# Nanobody variants against a Photobacterium coiled coil domain-containing protein

The target is a coiled coil domain-containing protein from Photobacterium.

Target sequence: MREYEMDRKAFVEKLSAQMKEINAEIDKLEAKAQHSSAELKEKYRDEIQQLKTRKAEADKKLEEVKHASEAAWGELRQGAEEAFDSMKKAFRAARDKYK

Starting nanobody: EVQLLESGGGLVQPGGSLRLSCAASGFNFDDYAMSWVRQAPGKGPEWVSGILSSSGYAYYADSVQGRFTISRDNSKNTLYLQMNSLRAEDTAVYYCARLAFLFFDFDDDDDDYDSRGQGTLVTVSS

This is the structural model for those sequences.
Amino acid sequence: MREYEMDRKAFVEKLSAQMKEINAEIDKLEAKAQHSSAELKEKYRDEIQQLKTRKAEADKKLEEVKHASEAAWGELRQGAEEAFDSMKKAFRAARDKYK
Amino acid sequence: EVQLLESGGGLVQPGGSLRLSCAASGFNFDDYAMSWVRQAPGKGPEWVSGILSSSGYAYYADSVQGRFTISRDNSKNTLYLQMNSLRAEDTAVYYCARLAFLFFDFDDDDDDYDSRGQGTLVTVSS
């Protein structure tokens, strides 16, 4: 209920679950690209690379939170939230474009 | 071709328990996040619980937190809802719903359901 009081473990578990879903979605997009025409395959490849870039940024921020002390992780939380928000927006845009 | 079939509803006393099941077919169940949505008589739909596809991370509405447990068995293409400590206000038709492709977060209140079943009635009455 008090979201600002979520401890680091709960925060990391939630974001790690989201990252696992994102990894699975990239795998699905890559599989779909392999079965597409040469023209469409190029479009998928560019989109997948941009999604992987956003994922890498979010993953890096999550790792920083995982390794931070209890005193320090609060300063890293906002950066992780922003990176995940950016990543989620990119994936929703890709979903809308290709669905 | 997507089919979702809910079962397990019935009449139960307050404080009792029920386990709902949803048999899924016509799609790769493992690839989709799933949820339970309920609709009480004379009211609009209310999201109850959701579960992610790959991680299995579960989300709950405040009204059911601690009493209900969502789970899935991907080998049986089945979604479950264990309902404990039932109350009169839990009376509703319960629907199994499939979320859109590329879904990964229930906290944004994204109601991007693309399919649901016909529902199973749960009546909690003394």

All structures and binding outcomes here are computed predictions, and none has been measured.

## 1. S53→A, S54→R and L102→G

Under these swaps, predicted affinity for the target rises sharply. In CDR2, A53 gives up a side-chain hydrogen bond to target E21 but keeps the backbone one, while R54 adds packing against target K20, E21 and A24. In CDR3, G102 trades leucine's packing on target E25 and R95 for a backbone hydrogen bond to R95. No swap can be credited alone. This candidate becomes the template, the design that further swaps build on.

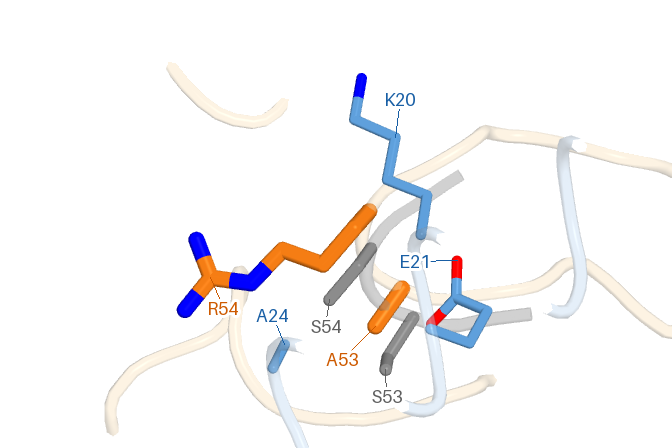
S54→R and S53→A near target K20, E21 and A24, with old side chains gray, new ones orange and target residues blue. Dashes in these pictures mark polar contacts in a single prediction; the text goes by what most predictions agree on, which may be fewer bonds.

## 2. F101→Y, D105→W and D108→S

This combination is predicted to be strongly unfavorable. Y101 keeps contact with target K28 but loses K32. W105 merely rests against target Q18 and K88, where aspartate hydrogen-bonded to Q18 and paired with K88 and R92, and S108 forfeits another salt bridge to K88. Removing acids from this basic surface is a plausible cost. The template stands.

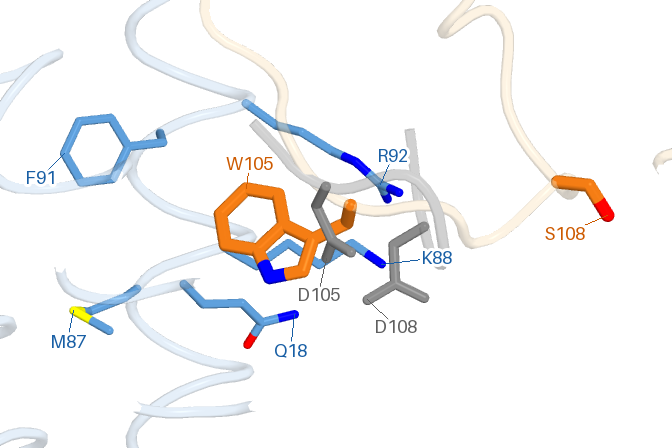
D105→W and D108→S near target Q18, K88, F91 and R92.

## 3. L52→M

A large impairment of binding is expected from L52→M. Methionine extends this CDR2 position's contact from target E21 to A17 and Q18, but the nanobody shifts, and its F104 leaves target I22, K88 and F91. The longer side chain may gain local contact at the expense of overall fit. Leucine stays.

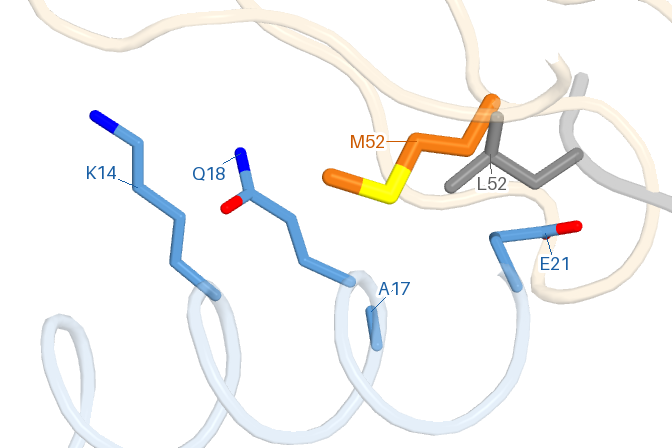
L52→M near target K14, A17, Q18 and E21.

## 4. D31→W

Under D31→W, modelled affinity goes down. Both residues lie against target K28, but the backbone hydrogen bond from this CDR1 position disappears with tryptophan. Losing that bond, or the negative charge beside a lysine, may account for the decline. The swap is dropped.

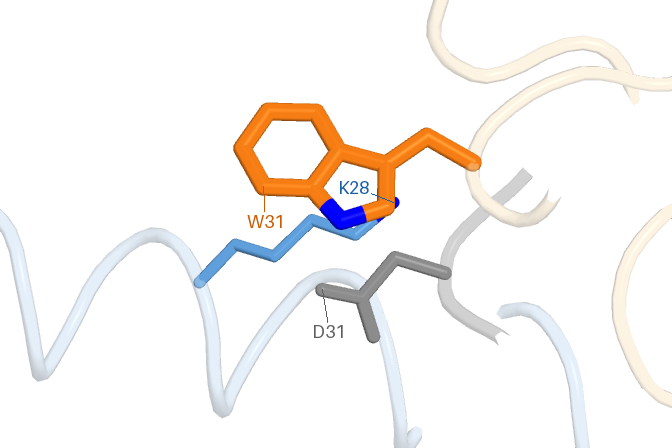
D31→W beside target K28.

## 5. D111→P

D111→P is computed to be favorable. Neither residue at this CDR3 position holds a lasting target contact, yet the pose changes. Binder F104 withdraws from target I22, K88 and F91, and binder F103 now lies against those residues, Q18 and E21. Binder F101 gains target F91, and the G102 backbone bonds to target E25. Proline restricts backbone rotation, so it may act by reshaping the loop. This candidate becomes the template.

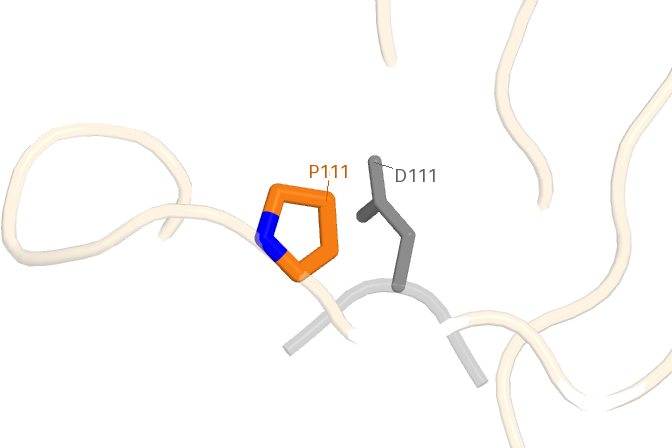
D111→P, with no target residue close enough to be drawn.

## 6. D31→W, R54→S and F103→Y

The prediction for this trio is a large impairment. W31 and S54 keep their backbone bonds to target K28 and E21, respectively, though arginine's packing is gone. In a shifted pose, Y103 leaves the patch around target I22 and F91 and only grazes R95. Its added hydroxyl may fit that patch poorly, but the effect is not isolated. None of the swaps is kept.

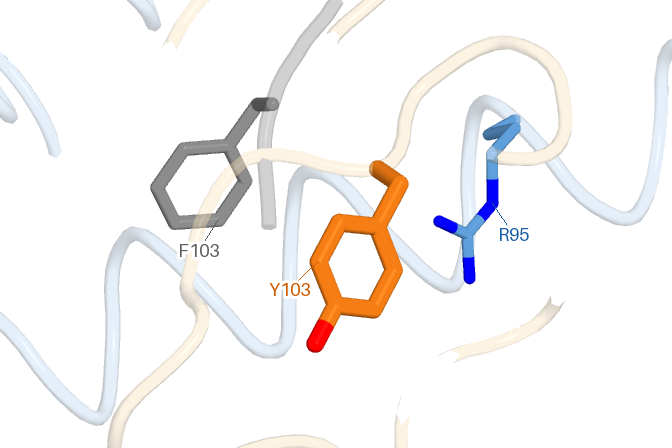
F103→Y near target R95, with the old binder laid onto the new pose.

## 7. G56→A, F101→N and F103→R

With these swaps, predicted affinity falls steeply. The candidate cannot be placed reliably, so its contacts are unknown. In the template, G56 only brushes target E21, whereas both phenylalanines lie against target F91. Making both polar probably removes important nonpolar packing. The template is unchanged.

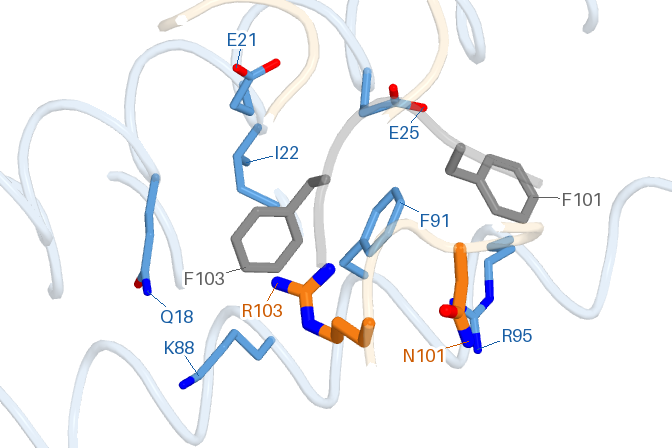
F103→R and F101→N near target I22, E25, F91 and R95, with the variant laid onto the template's pose.

## 8. F103→I

F103→I is modelled as unfavorable. Phenylalanine spans target Q18, E21, I22, K88 and F91, while isoleucine scarcely reaches E21. The pose moves, bringing binder F104 toward the vacated patch and pulling binder F101 off target E25 and F91. Hydrophobicity alone seems insufficient here, and a broad, flat ring may fit better. F103 is retained.

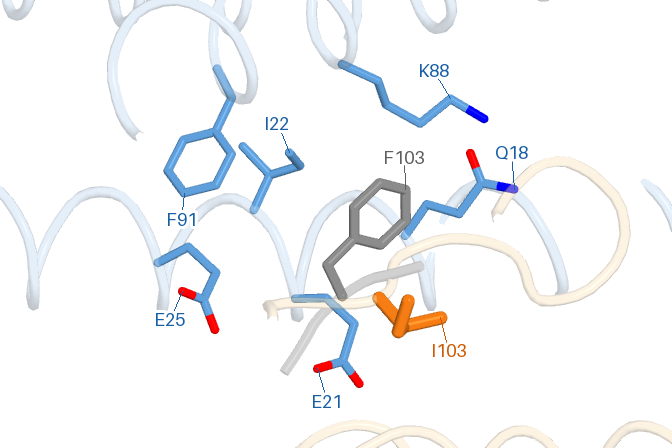
F103→I near target Q18, E21, I22, K88 and F91.

## 9. Y57→H

Y57→H is expected to impair binding severely. In the template, this CDR2 tyrosine covers target E13, K14 and A17, about one turn of helix. The histidine candidate has no dependable pose. Its smaller, more polar ring may cover that surface poorly, and it is not adopted.

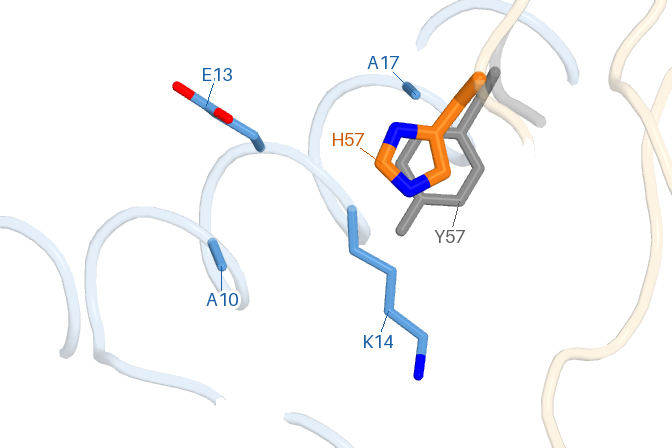
Y57→H near target A10, E13, K14 and A17.

## 10. Y57→N

Under Y57→N, computed affinity drops sharply. Again no trustworthy pose emerges to show what replaces the packing on target E13, K14 and A17. Asparagine and histidine can both form hydrogen bonds, which suggests that tyrosine's value lies in its large ring surface. Tyrosine stays.

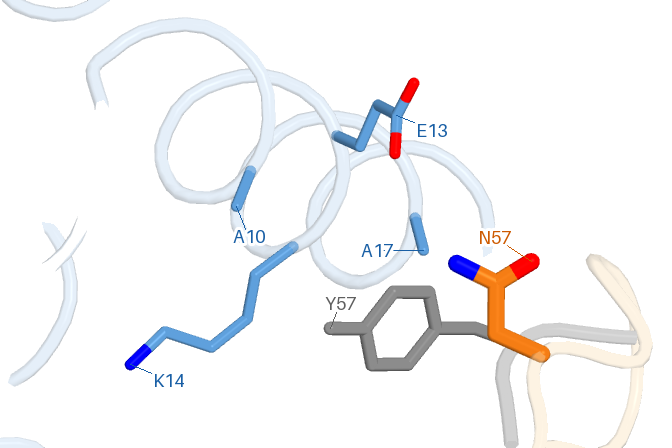
Y57→N near target A10, E13, K14 and A17.

## 11. Y57→T, F101→Y and D105→Y

Together these swaps are predicted to be highly unfavorable. T57 keeps only target A17, and Y101 exchanges target E25 for R92. Y105 lies against target E81 and F84, giving up aspartate's salt bridges to K14 and K88 and its hydrogen bond to Q18. As the nanobody moves, its D31 and A53 also lose backbone bonds. The costs cannot be separated, and the template holds.

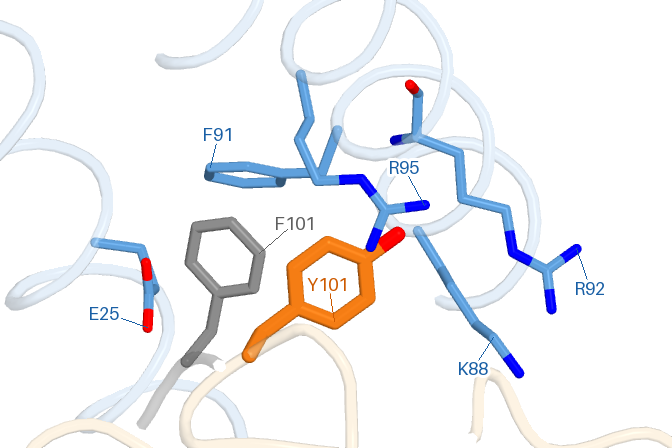
F101→Y near target E25, F91, R92 and R95.

## 12. D105→H

A major loss of binding is predicted for D105→H. Aspartate links target K14, Q18 and K88, whereas the histidine candidate finds no reliable placement. Histidine is bulkier and mostly neutral, so it probably cannot replace a carboxylate between two lysines. D105 remains.

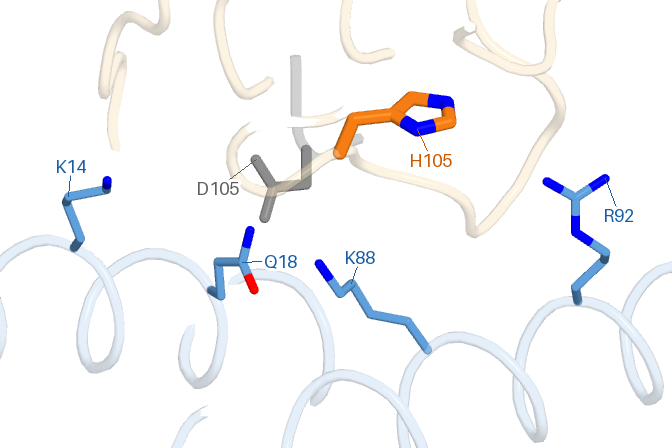
D105→H near target K14, Q18, K88 and R92.

## 13. L52→Y, Y57→H and D105→H

Under this set, expected affinity falls far below the template's. The pose is too uncertain to show whether Y52 preserves leucine's contact with target E21. Each histidine swap is damaging alone, so the result says little about Y52 except that it does not rescue them. All three are set aside.

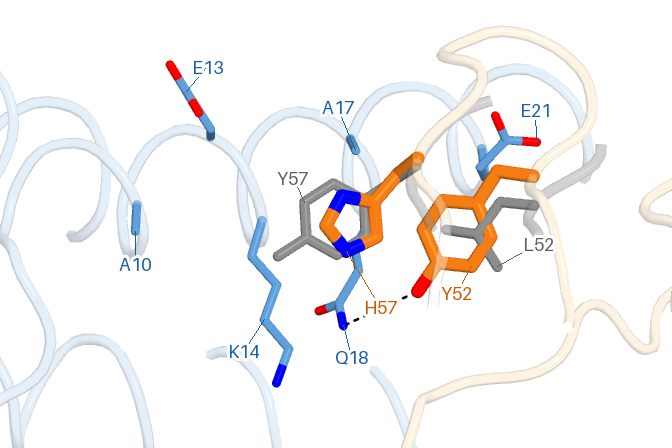
Y57→H and L52→Y near target E13, K14, A17, Q18 and E21.

## 14. A53→D, S55→R and Y59→L

These CDR2 swaps are computed to be strongly unfavorable. In the template, A53 and S55 hydrogen-bond to target E21, while Y59 just skims target K14 and Q18. The candidate has no credible pose. D53 could repel E21, and R55 removes a hydroxyl that bonds to it, but neither explanation is tested alone. The template stands.

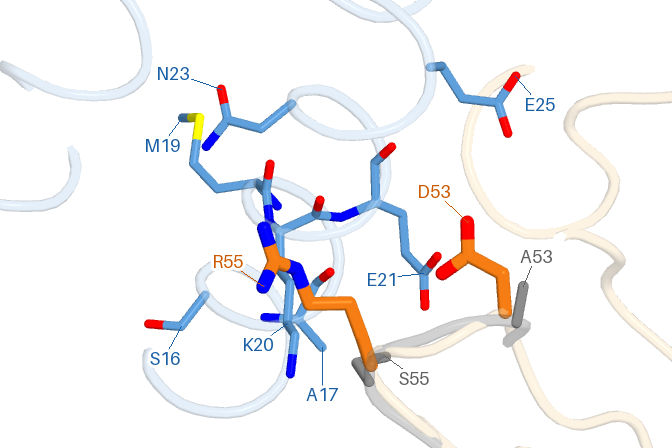
S55→R and A53→D near target A17, K20, E21 and E25, with the variant laid onto the template's pose.

## 15. S55→Y

S55→Y brings a predicted impairment. Tyrosine rests on target K20 and E21 instead of A17 and keeps the backbone bond to E21. However, serine's side-chain bond to E21 vanishes, as does the backbone bond from binder A53. A small hydroxyl residue appears to suit this glutamate better than added bulk, and serine stays.

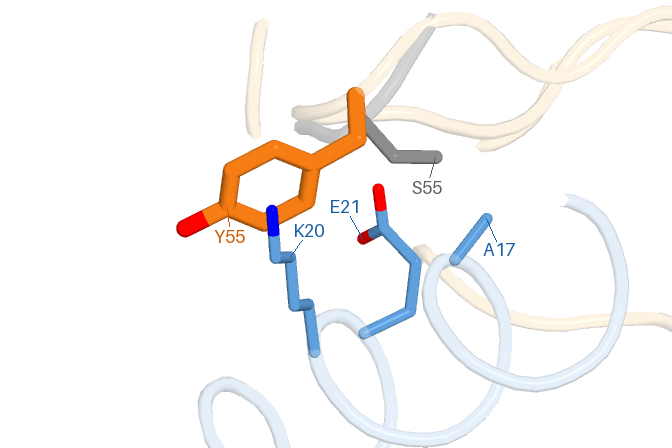
S55→Y near target A17, K20 and E21.

## 16. L52→F, R54→S and F101→G

With these swaps, modelled affinity declines greatly. F52 spreads onto target A17 and Q18, and S54 trades packing for another hydrogen bond to target E21. G101 loses the ring that covered target E25, F91 and R95. The pose shifts, breaking backbone bonds from binder D31, A53 and G102. The local gains apparently fail to offset these losses, and the candidate is dropped.

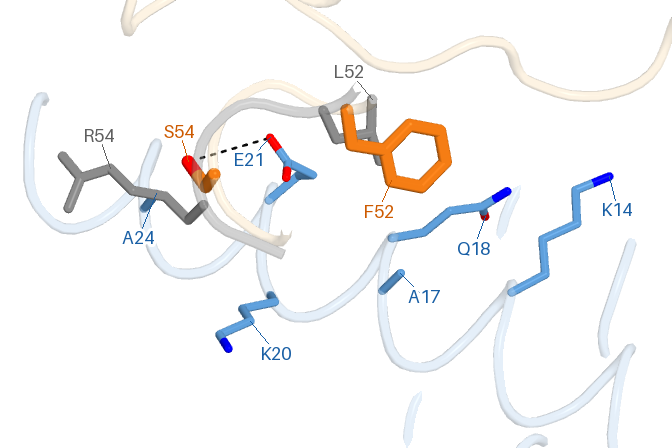
R54→S and L52→F near target A17, Q18, K20, E21 and A24.

## 17. D107→W

D107→W is predicted to be very unfavorable. This CDR3 aspartate forms a salt bridge with target K14, which neutral tryptophan cannot do. The candidate's placement is uncertain, so lost charge and added bulk both remain possible causes. Aspartate is kept.

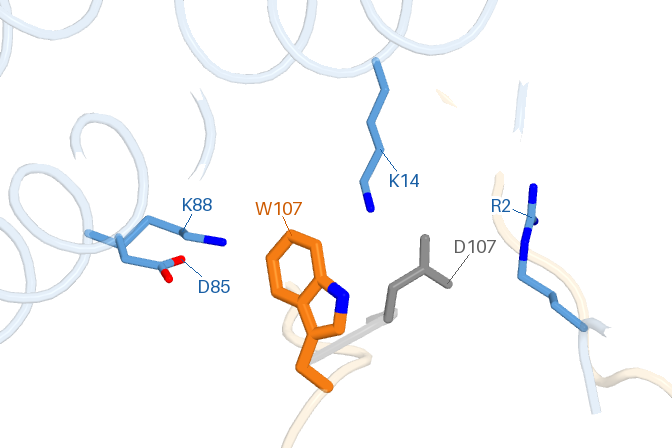
D107→W near target R2, K14, D85 and K88, with the variant laid onto the template's pose.

## 18. G102→E

For G102→E, the computed effect is a large impairment. Glycine's backbone bond to target E25 gives way to packing on E25 and F91, which puts two negative charges close together. Binder F101 loses target E25, and binder F103 loses target Q18 and E21. Repulsion and crowding may both disturb the loop. Glycine stays.

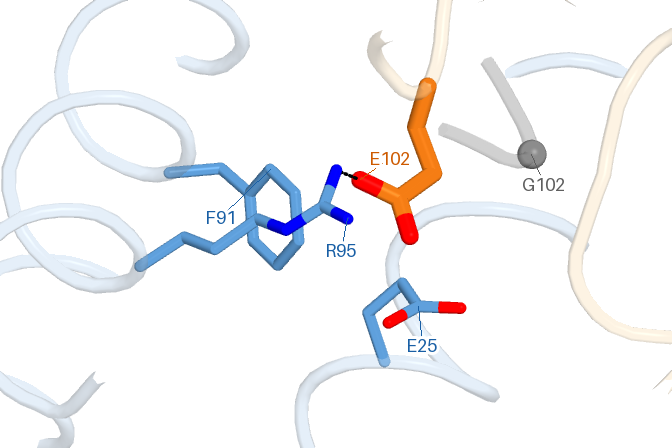
G102→E near target E25, F91 and R95, with the old binder laid onto the new pose.

## 19. F101→W, F103→M and D107→A

Under these swaps, predicted affinity goes down steeply. W101 preserves phenylalanine's packing and adds hydrogen bonds to target E25 and R95. In the altered pose, however, M103 holds no stable contact and A107 hardly reaches target K14. Losing the ring at 103 and the salt bridge at 107 plausibly outweighs anything tryptophan offers. The template is retained.

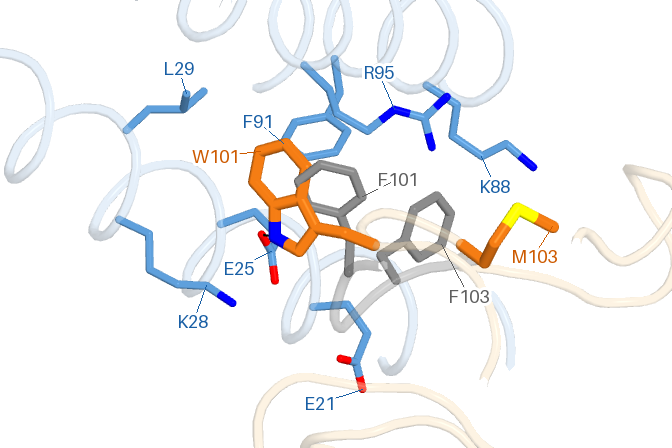
F101→W and F103→M near target E21, E25, K88, F91 and R95.

## The best design and what the target favors

Candidate 5 ranks highest, carrying S53→A, S54→R, L102→G and D111→P. It is predicted to bind far better than the starting nanobody, and its interface is modelled with confidence.

Final sequence: EVQLLESGGGLVQPGGSLRLSCAASGFNFDDYAMSWVRQAPGKGPEWVSGILARSGYAYYADSVQGRFTISRDNSKNTLYLQMNSLRAEDTAVYYCARLAFGFFDFDDDDPDYDSRGQGTLVTVSS

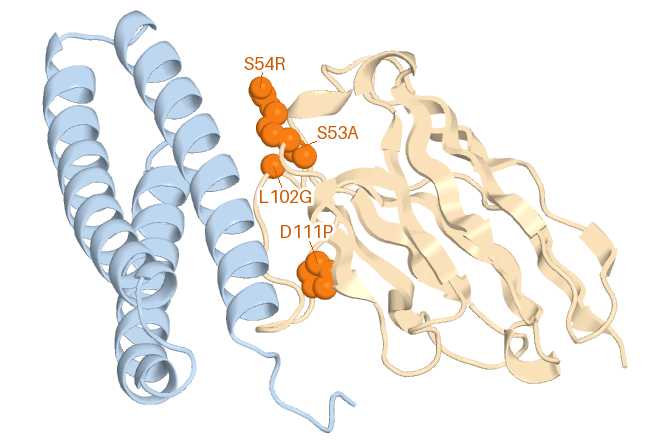
The whole final complex, with the target pale blue, the binder pale orange and side chains that differ from the start as orange spheres.

In CDR2, the predictions favor backbone hydrogen bonds from A53, R54 and S55 converging on target E21, supported by the small hydroxyl side chain of S55. Leucine is preferred at 52, and tyrosine at 57 to cover target E13, K14 and A17. In CDR1, aspartate at 31 suits target K28 better than tryptophan does.

In CDR3, they favor phenylalanine at 103 against the patch around target I22, K88 and F91. F101 covers target E25, F91 and R95, although no candidate tests it alone. Glycine fits between the rings, and proline at 111 helps without a steady contact of its own. Acidic side chains at 105 and 107 pair with target K14, and those at 105 and 108 with target K88.

The predictions argue against removing those acids, shrinking the ring at 57, adding bulk at 52 or 55, or placing a negative charge beside target E25. Extra contact at one position is a poor guide when it displaces the hydrogen bonds and aromatic packing elsewhere.